# Designing a minibinder for a Moumouvirus ankyrin repeat protein

Our target was an ankyrin repeat-containing protein from Moumouvirus.

Target sequence: MINISMINNMEAMNSHTFCKIFPTNQYSDLSDKPIDELPLTFTNVENIFTYLDHGIYFSVVNIPDNANIIKDSISPKWTTNHFTIGQFVNLKNLQAIKHLIESGAKINRPICTKIYYWALQNNCEDIANFFLSNYLTNIFIRSVSHDEE

Starting minibinder: ESEEEREEYQEFLEFLIGAIPIFIERFEAALERGEPPDDVEERFERHLKFMEKVFKELLKGADEETREYYLREFERSRREYKRRIKELKRRR

This is the structural model for those sequences.
């Protein structure tokens, strides 16, 4: 049975929702650290797949009204002195990946190849198969359809 | 426009070849987890054969020189994969 809070947490997202990929699913590592020792960085759903090299655990990030936010001038990355997180979602789940896409995560050829490699590296064969057959084979499908048109 | 498409196309072919070595690392990790080597090898071979089908279909649009080069590189990477998993199975 799918975790209801995980579904609800993801269902409220859009492309602008702040979020982050974490290497672990431990909550205490981030909330107590001062920004000058370990900067609290985050991104948004639109750009989340750019940061797949950071890990497999996804969470929405909530920035309190009294927190400071600094946007990087070049990359879609923000820094703050404090944020809270929602419930972690393990991205080694095809439905989670699809939901991020449906919520506005950017998809293009470089991103698709990055997701494919990440899926292989994380032993996510269903995700790797999905991207190979559906996104990366667009060139393959067009080649075959020449004959059927 | 079409020169950009050619560059993206060749980068994609190179990415597919570059994915094959990842299967060596995945095989080693699977053995460390205690997975049966023959089952892992069979599962990986199914994926690699599908990748090969996609790769060959992509090459149908390439000129003869490009096709020969990439087929040679793909086969070389596949041979290295088979050599390495044979070694890893022997250590078990």
């Amino acid at each position: 049975m799918i975790n209801i809070s995980m579904i609800n947490n993801m269902e409220a997202m859009n492309s602008h929702t702040f979020c982050k990929i974490f290497p672990t699913n431990q909550y205490s590592d981030l909330s107590d650290k001062p920004i000058d020792e370990l900067p609290l960085t985050f991104t948004n759903v639109e750009n989340i797949f750019t940061y797949l090299d950071h890990g497999i655990y996804f969470s929405v990030v909530n920035i309190p009204d009294n927190a400071n936010i600094i946007k990087d001038s070049i990359s879609p990355k923000w820094t703050t002195n404090h944020f809270t997180i929602g419930q972690f979602v393990n991205l080694k789940n095809l439905q989670a990946i699809k939901h991020l896409i449906e919520s506005g995560a950017k998809i293009n050829r470089p991103i698709c190849t990055k997701i494919y490699y990440w899926a292989l590296q994380n032993n996510c064969e269903d995700i790797a198969n999905f991207f190979l057959s559906n996104y990366l084979t667009n060139i393959f499908i067009r080649s075959v359809s020449h004959d059927e048109e | 426009e079409s020169e950009e498409e050619r560059e993206e196309y060749q980068e994609f072919l190179e990415f597919l070849i570059g994915a094959i070595p990842i299967f060596i690392e995945r095989f080693e990790a699977a053995l460390e987890r205690g997975e049966p080597p023959d089952d892992v090898e069979e599962r990986f071979e199914r994926h690699l054969k599908f990748m090969e089908k996609v790769f060959k279909e992509l090459l149908k649009g390439a000129d003869e020189e490009t096709r020969e080069y990439y087929l040679r590189e793909f086969e070389r990477s596949r041979r290295e994969y088979k050599r390495r998993i044979k070694e890893l199975k022997r250590r078990r």

Every structure and outcome here was computed, and none was measured.

## 1. Phe23→Tyr/Met51→Phe/Glu57→Leu

In the starting binder, Phe23, Met51 and Glu57 rested against the target's Leu120, Tyr116 and Phe140, respectively. With all three replaced, predicted binding was greatly reduced. The variant could not be placed reliably on the target. A rigid ring may fit poorly where flexible methionine sat, though any of the mutations could be responsible.

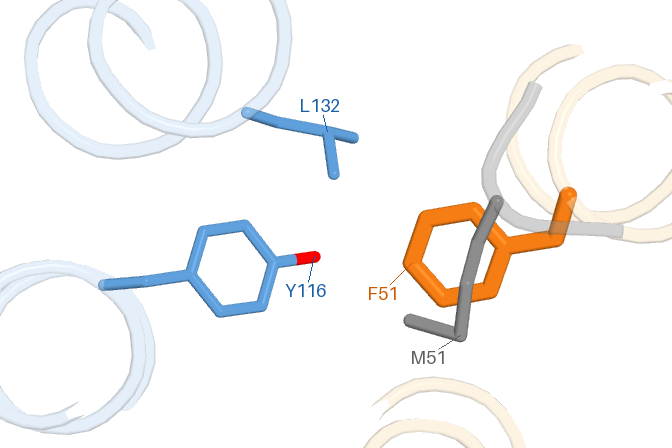
Met51→Phe near the target's Tyr116 and Leu132, with the old side chain gray, the new one orange and target residues blue. Each close-up shows one of several predicted models, with close polar atoms joined by dashes; some don't hold up in repeat predictions, and the text doesn't count them.

## 2. Arg43→Ala/His47→Phe/Leu58→Ile

Arg43 formed a salt bridge with the target's Glu125, His47 hydrogen-bonded to its Tyr116 and Asn129, and Leu58 touched its Ile139. The predicted effect was strongly negative, with no dependable binding arrangement. Alanine and phenylalanine cannot make those polar interactions, which may explain the loss.

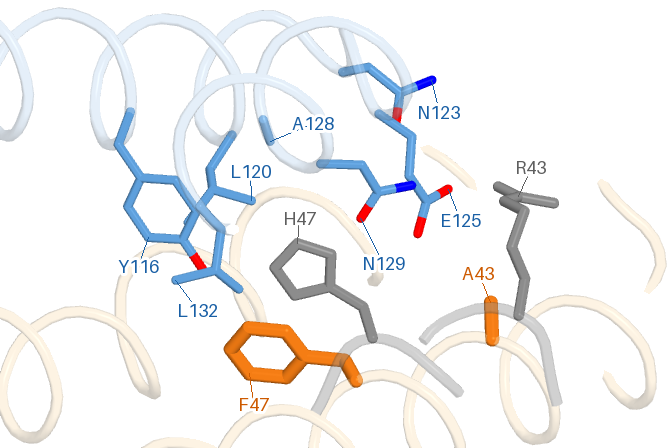
His47→Phe and Arg43→Ala, overlaid on the earlier pose, near the target's Tyr116, Glu125 and Asn129.

## 3. Phe12→Trp/Arg26→Glu

Phe12 lay against the target's Thr113, while Arg26 hydrogen-bonded to the target's Asn123 and Leu120 backbone. This pair was predicted to weaken binding. The binder shifted, bringing Trp12 to the target's Tyr135, Leu136 and Ile139, and Glu26 to its Gln121. Glutamate cannot donate arginine's hydrogen bonds, a plausible cost.

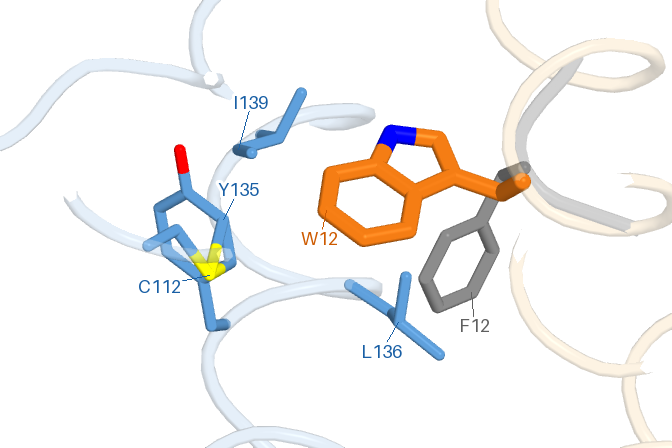
Phe12→Trp near the target's Tyr135, Leu136 and Ile139, with the old binder overlaid on the new pose.

## 4. Phe44→Asp/Met51→Leu/Glu57→Asp

Phe44 only grazed the target's Glu125, while Met51 and Glu57 met its Tyr116 and Phe140. Predicted binding was essentially unchanged, so we kept the starting design. In a shifted pose, Leu51 reached the target's Leu132, Asp57 had no lasting partner, and Asp44 sat near the like-charged Glu125. New binder contacts with the target's Leu136 and Phe140 may have offset that repulsion.

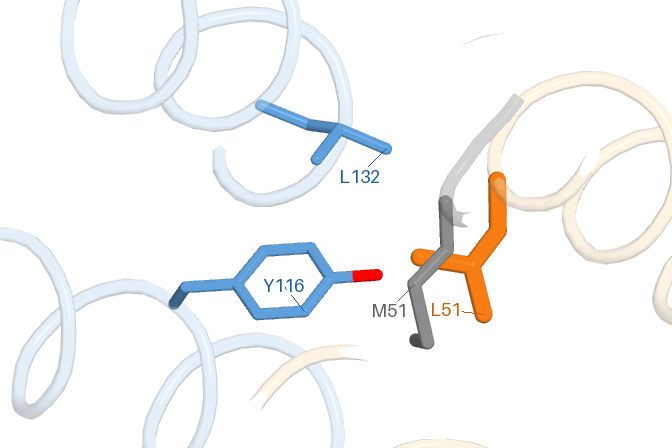
Met51→Leu beside the target's Tyr116 and Leu132.

## 5. Met51→Trp/Lys53→Ala

Met51 leaned on the target's Tyr116, and Lys53 made no consistent contact. This variant was expected to be a much weaker binder, and its placement was uncertain. Tryptophan may be too bulky here, although the lysine's contribution was not tested separately.

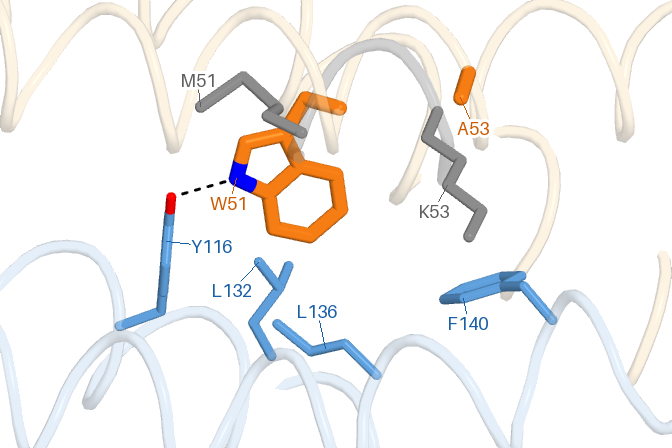
Met51→Trp and Lys53→Ala with the target's Tyr116, Leu132, Leu136 and Phe140.

## 6. Phe15→Leu/Met51→Tyr

Phe15 touched the target's Thr113 and Tyr117, hydrogen-bonding to the latter through its backbone, and Met51 met the target's Tyr116. Predicted binding was sharply reduced, and no trustworthy complex emerged. Again we can suspect an aromatic ring at 51, without clearing Leu15.

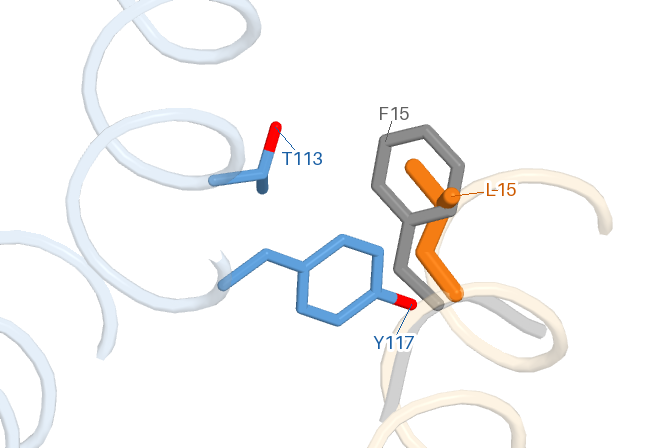
Phe15→Leu, overlaid on the earlier pose, near the target's Thr113 and Tyr117.

## 7. Leu16→Met/Val54→Leu

Both original residues faced the target's Leu132, with Val54 packed against it and Leu16 just brushing it. The predicted effect was roughly neutral, and neither mutation was kept. Both replacements packed against Leu132 as the binder shifted, but Leu58 left the target's Ile139. Gains and losses apparently balanced.

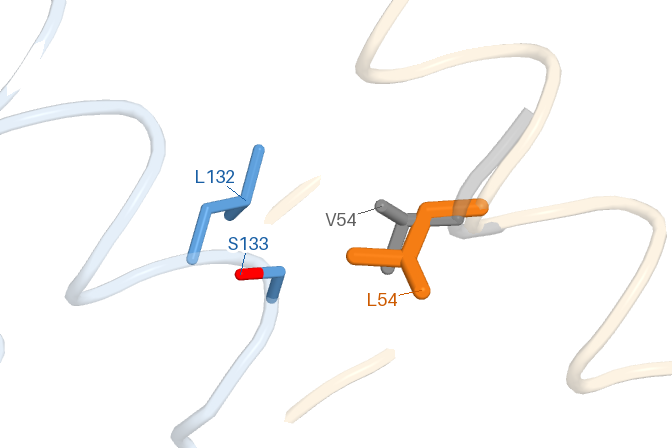
Val54→Leu near the target's Leu132 and Ser133, with the old binder overlaid on the new pose.

## 8. Glu14→Ala/Ile22→Thr/Met51→Ala

Glu14 had no regular partner, Ile22 covered the target's Tyr117 and Leu120, and Met51 touched its Tyr116. These mutations were predicted to weaken binding severely, leaving no credible pose. Shrinking two hydrophobic side chains probably removed too much packing surface.

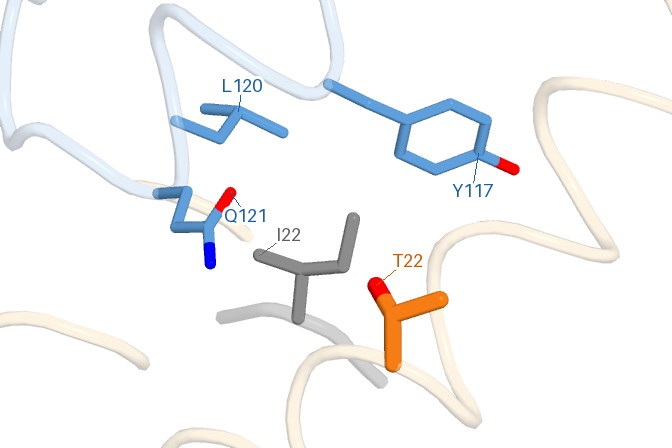
Ile22→Thr beside the target's Tyr117, Leu120 and Gln121.

## 9. Arg26→Lys/Met51→Tyr

Arg26 hydrogen-bonded to the target's Leu120 backbone and Asn123, and Met51 contacted its Tyr116. The predicted effect was heavily negative, and the binder's position was unresolved. Lysine keeps the charge but lacks arginine's broad hydrogen-bonding group. Still, Tyr51 had already appeared in a similarly poor variant, so we cannot single out lysine.

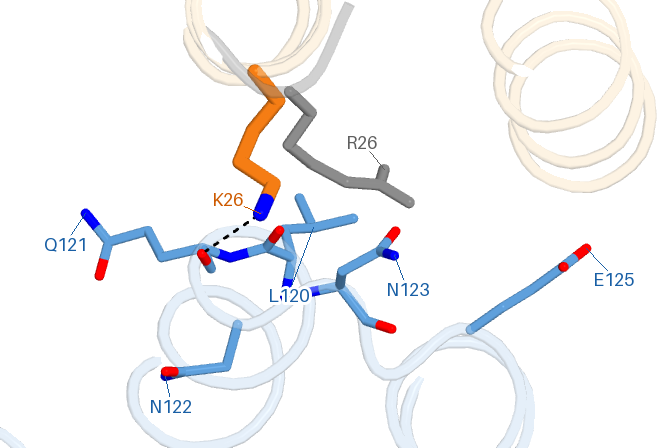
Arg26→Lys near the target's Leu120, Asn123 and Glu125.

## 10. Phe44→Trp/Glu57→Gly/Leu58→Thr

Phe44 skimmed the target's Glu125, while Glu57 and Leu58 lay against its Phe140 and Ile139. Predicted binding was reduced. The pose moved, with Trp44 meeting the target's Leu120, Thr58 meeting its Leu136, and Gly57 making no stable contact. Glycine and threonine favor helices less than the residues they replaced, and may have loosened the second helix.

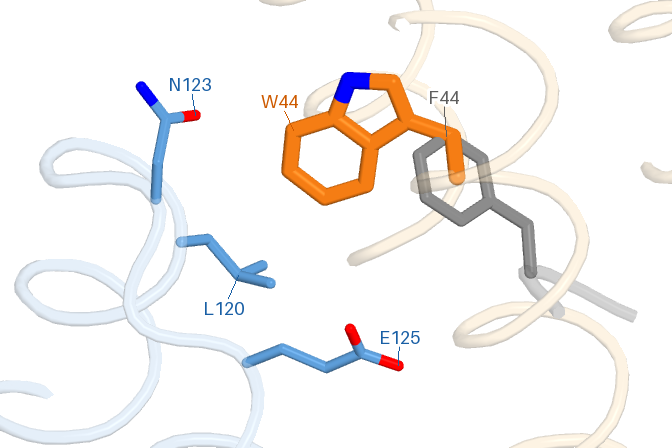
Phe44→Trp near the target's Leu120, Asn123 and Glu125.

## 11. Ile22→Tyr/Arg43→Asp

Ile22 nestled against the target's Tyr117 and Leu120, and Arg43 paired with its Glu125. We expected a far weaker binder from this prediction, which gave no convincing complex. Tyrosine may crowd the hydrophobic patch, and aspartate could turn attraction to Glu125 into repulsion.

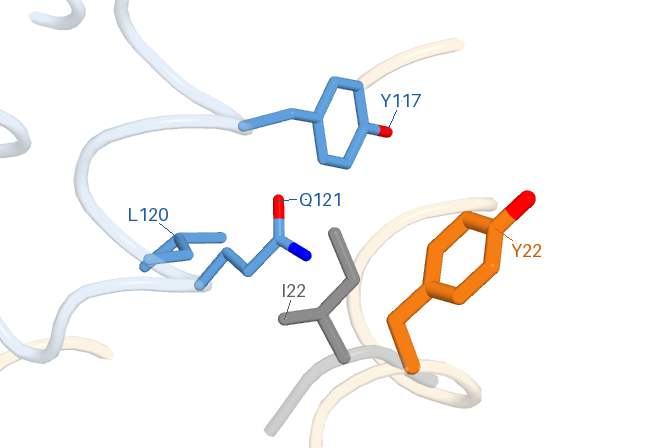
Ile22→Tyr beside the target's Tyr117, Leu120 and Gln121.

## 12. Ala19→Leu/Phe23→Arg

Ala19 sat against the target's Tyr117, and Phe23 against its Leu120. Predicted binding was drastically reduced, without a reliable pose. Leucine may need more room than alanine left, while arginine would bring charge onto a nonpolar contact.

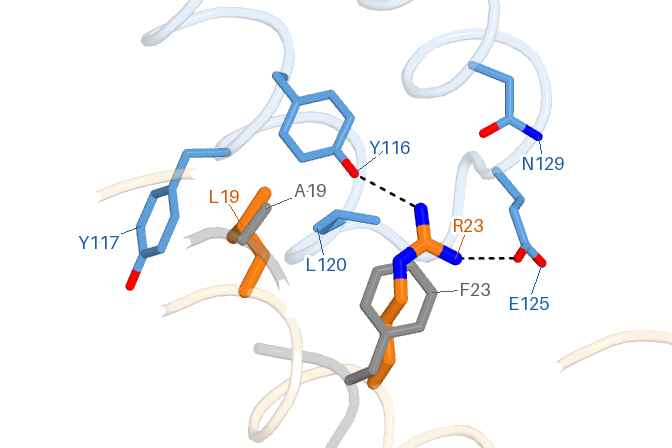
Ala19→Leu and Phe23→Arg near the target's Tyr116, Tyr117 and Leu120.

## 13. Phe12→Met/Ala19→Pro

Phe12 and Ala19 touched the target's Thr113 and Tyr117, respectively. The predicted effect was strongly negative. In a shifted pose, Met12 reached the target's Phe140, and Pro19 its Tyr116, Tyr117 and Leu120. Those contacts do not explain the decline, but proline interrupts backbone hydrogen bonding and may have distorted the first helix.

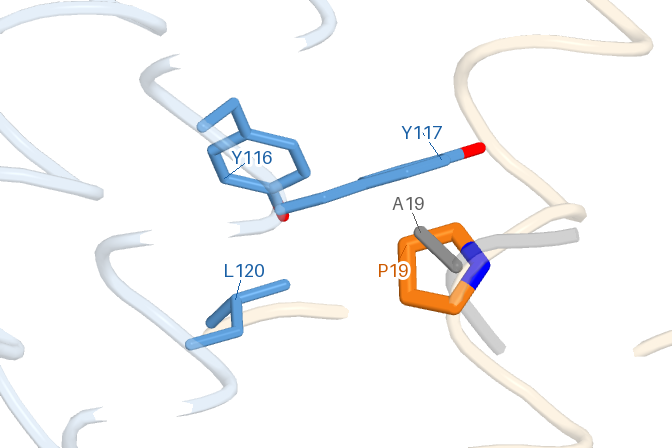
Ala19→Pro beside the target's Tyr116, Tyr117 and Leu120.

## 14. Glu11→Met/Lys53→Arg

Neither Glu11 nor Lys53 held a persistent contact with the target. Predicted binding was improved, and this variant became the working design. The new side chains made no lasting contacts either, and Arg43 stopped packing against the target's Glu125, so the contacts leave the gain unexplained.

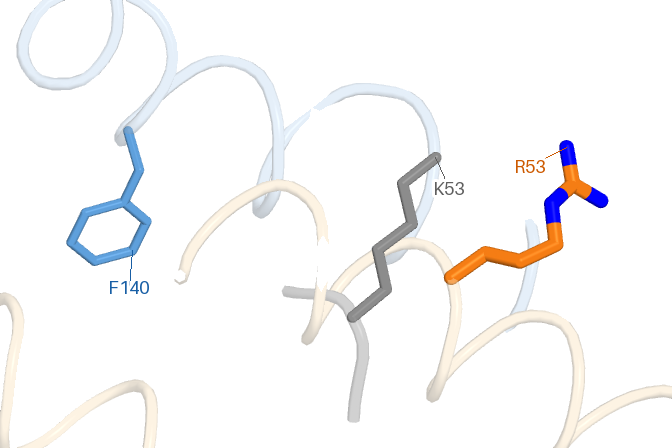
Lys53→Arg with the target's Phe140.

## 15. Glu5→Met/Phe15→Leu/Leu16→Met

In the working design, Glu5 grazed the target's Arg109, and Leu16 its Tyr116 and Leu132. Phe15 touched the target's Thr113 and made a backbone hydrogen bond to its Tyr117. The trio was predicted to weaken binding, so we left it behind. Leu15 kept both interactions and also packed against Tyr117, Met16 remained marginal, and Met5 had no regular partner. Losing a negative charge near Arg109 might have mattered, but the contacts give no clear answer.

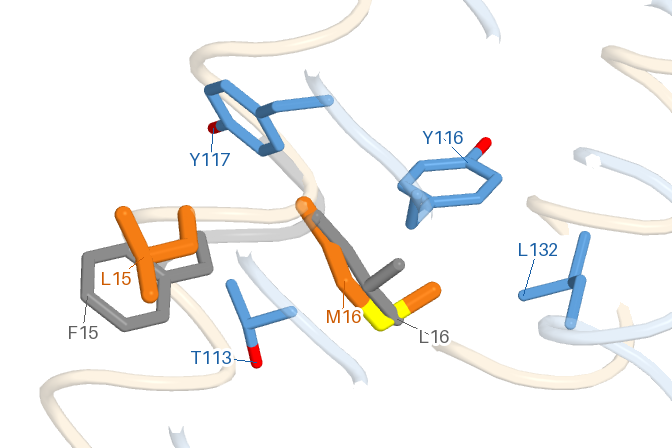
Phe15→Leu and Leu16→Met near the target's Thr113, Tyr116, Tyr117 and Leu132.

## 16. Glu8→Ala/Phe15→Leu/Arg43→Gln

Glu8 formed a salt bridge with the target's Arg109, Phe15 met its Thr113 and Tyr117, and Arg43 now only brushed its Glu125. The combination was predicted to strengthen binding, and we carried it forward. As the binder shifted, Ala8 reached the target's Phe140, Leu15 its Leu136, and Gln43 just grazed its Asn123. Met11 now packed against the target's Arg109, and Phe12 against its Leu132. Better hydrophobic packing may have outweighed the lost charge pairing. Leu15 also appeared in variants predicted to be weaker, so the credit belongs to the combination.

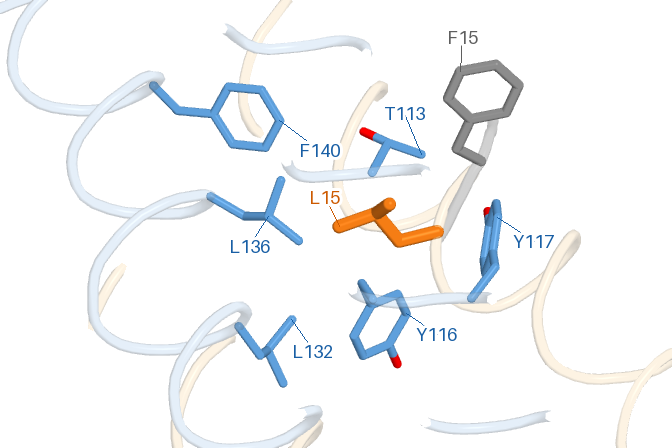
Phe15→Leu near the target's Tyr117, Leu132, Leu136 and Phe140.

## What this target wants

The best design carried Glu8→Ala/Glu11→Met/Phe15→Leu/Arg43→Gln/Lys53→Arg. Its predicted binding was greatly improved over the start, with a confidently modelled interface.

Final sequence: ESEEEREAYQMFLELLIGAIPIFIERFEAALERGEPPDDVEEQFERHLKFMERVFKELLKGADEETREYYLREFERSRREYKRRIKELKRRR

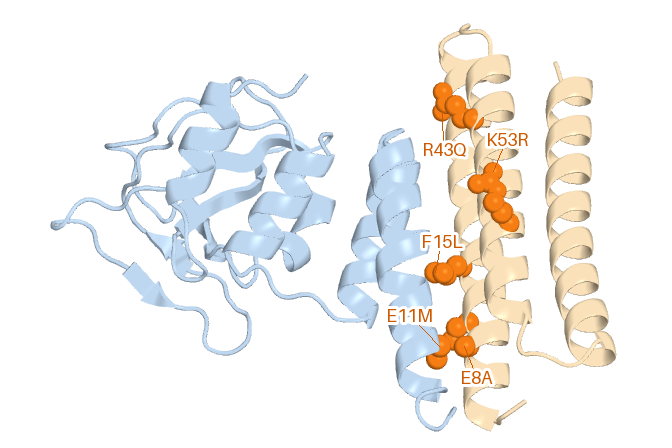
The final complex, with the target pale blue, the binder pale orange and side chains that differ from the start as orange spheres.

The predictions favor two binder helices laying hydrophobic side chains along the target's helical surface. Ile22 and Phe23 covered the target's Leu120, while Phe12, Phe50 and Met51 gathered around its Leu132. Ala8, Met11, Leu15 and Leu58 extended that cover to its Leu136, Phe140 and Ile141.

They also favor well-placed polar partners: Arg26 for the target's Leu120 backbone and Asn123, His47 for its Tyr116 and Asn129, and Arg46 for its Glu125. The starting salt bridges from binder positions 8 and 43 were dispensable in the final combination.

Because mutations always came in groups, the cautions are inferences. The predictions favor methionine or leucine at binder position 51 over aromatics or alanine, alanine at 19, isoleucine at 22 and phenylalanine at 23. They argue against proline or glycine within the helices, and against removing the hydrogen-bonding groups at 26 and 47.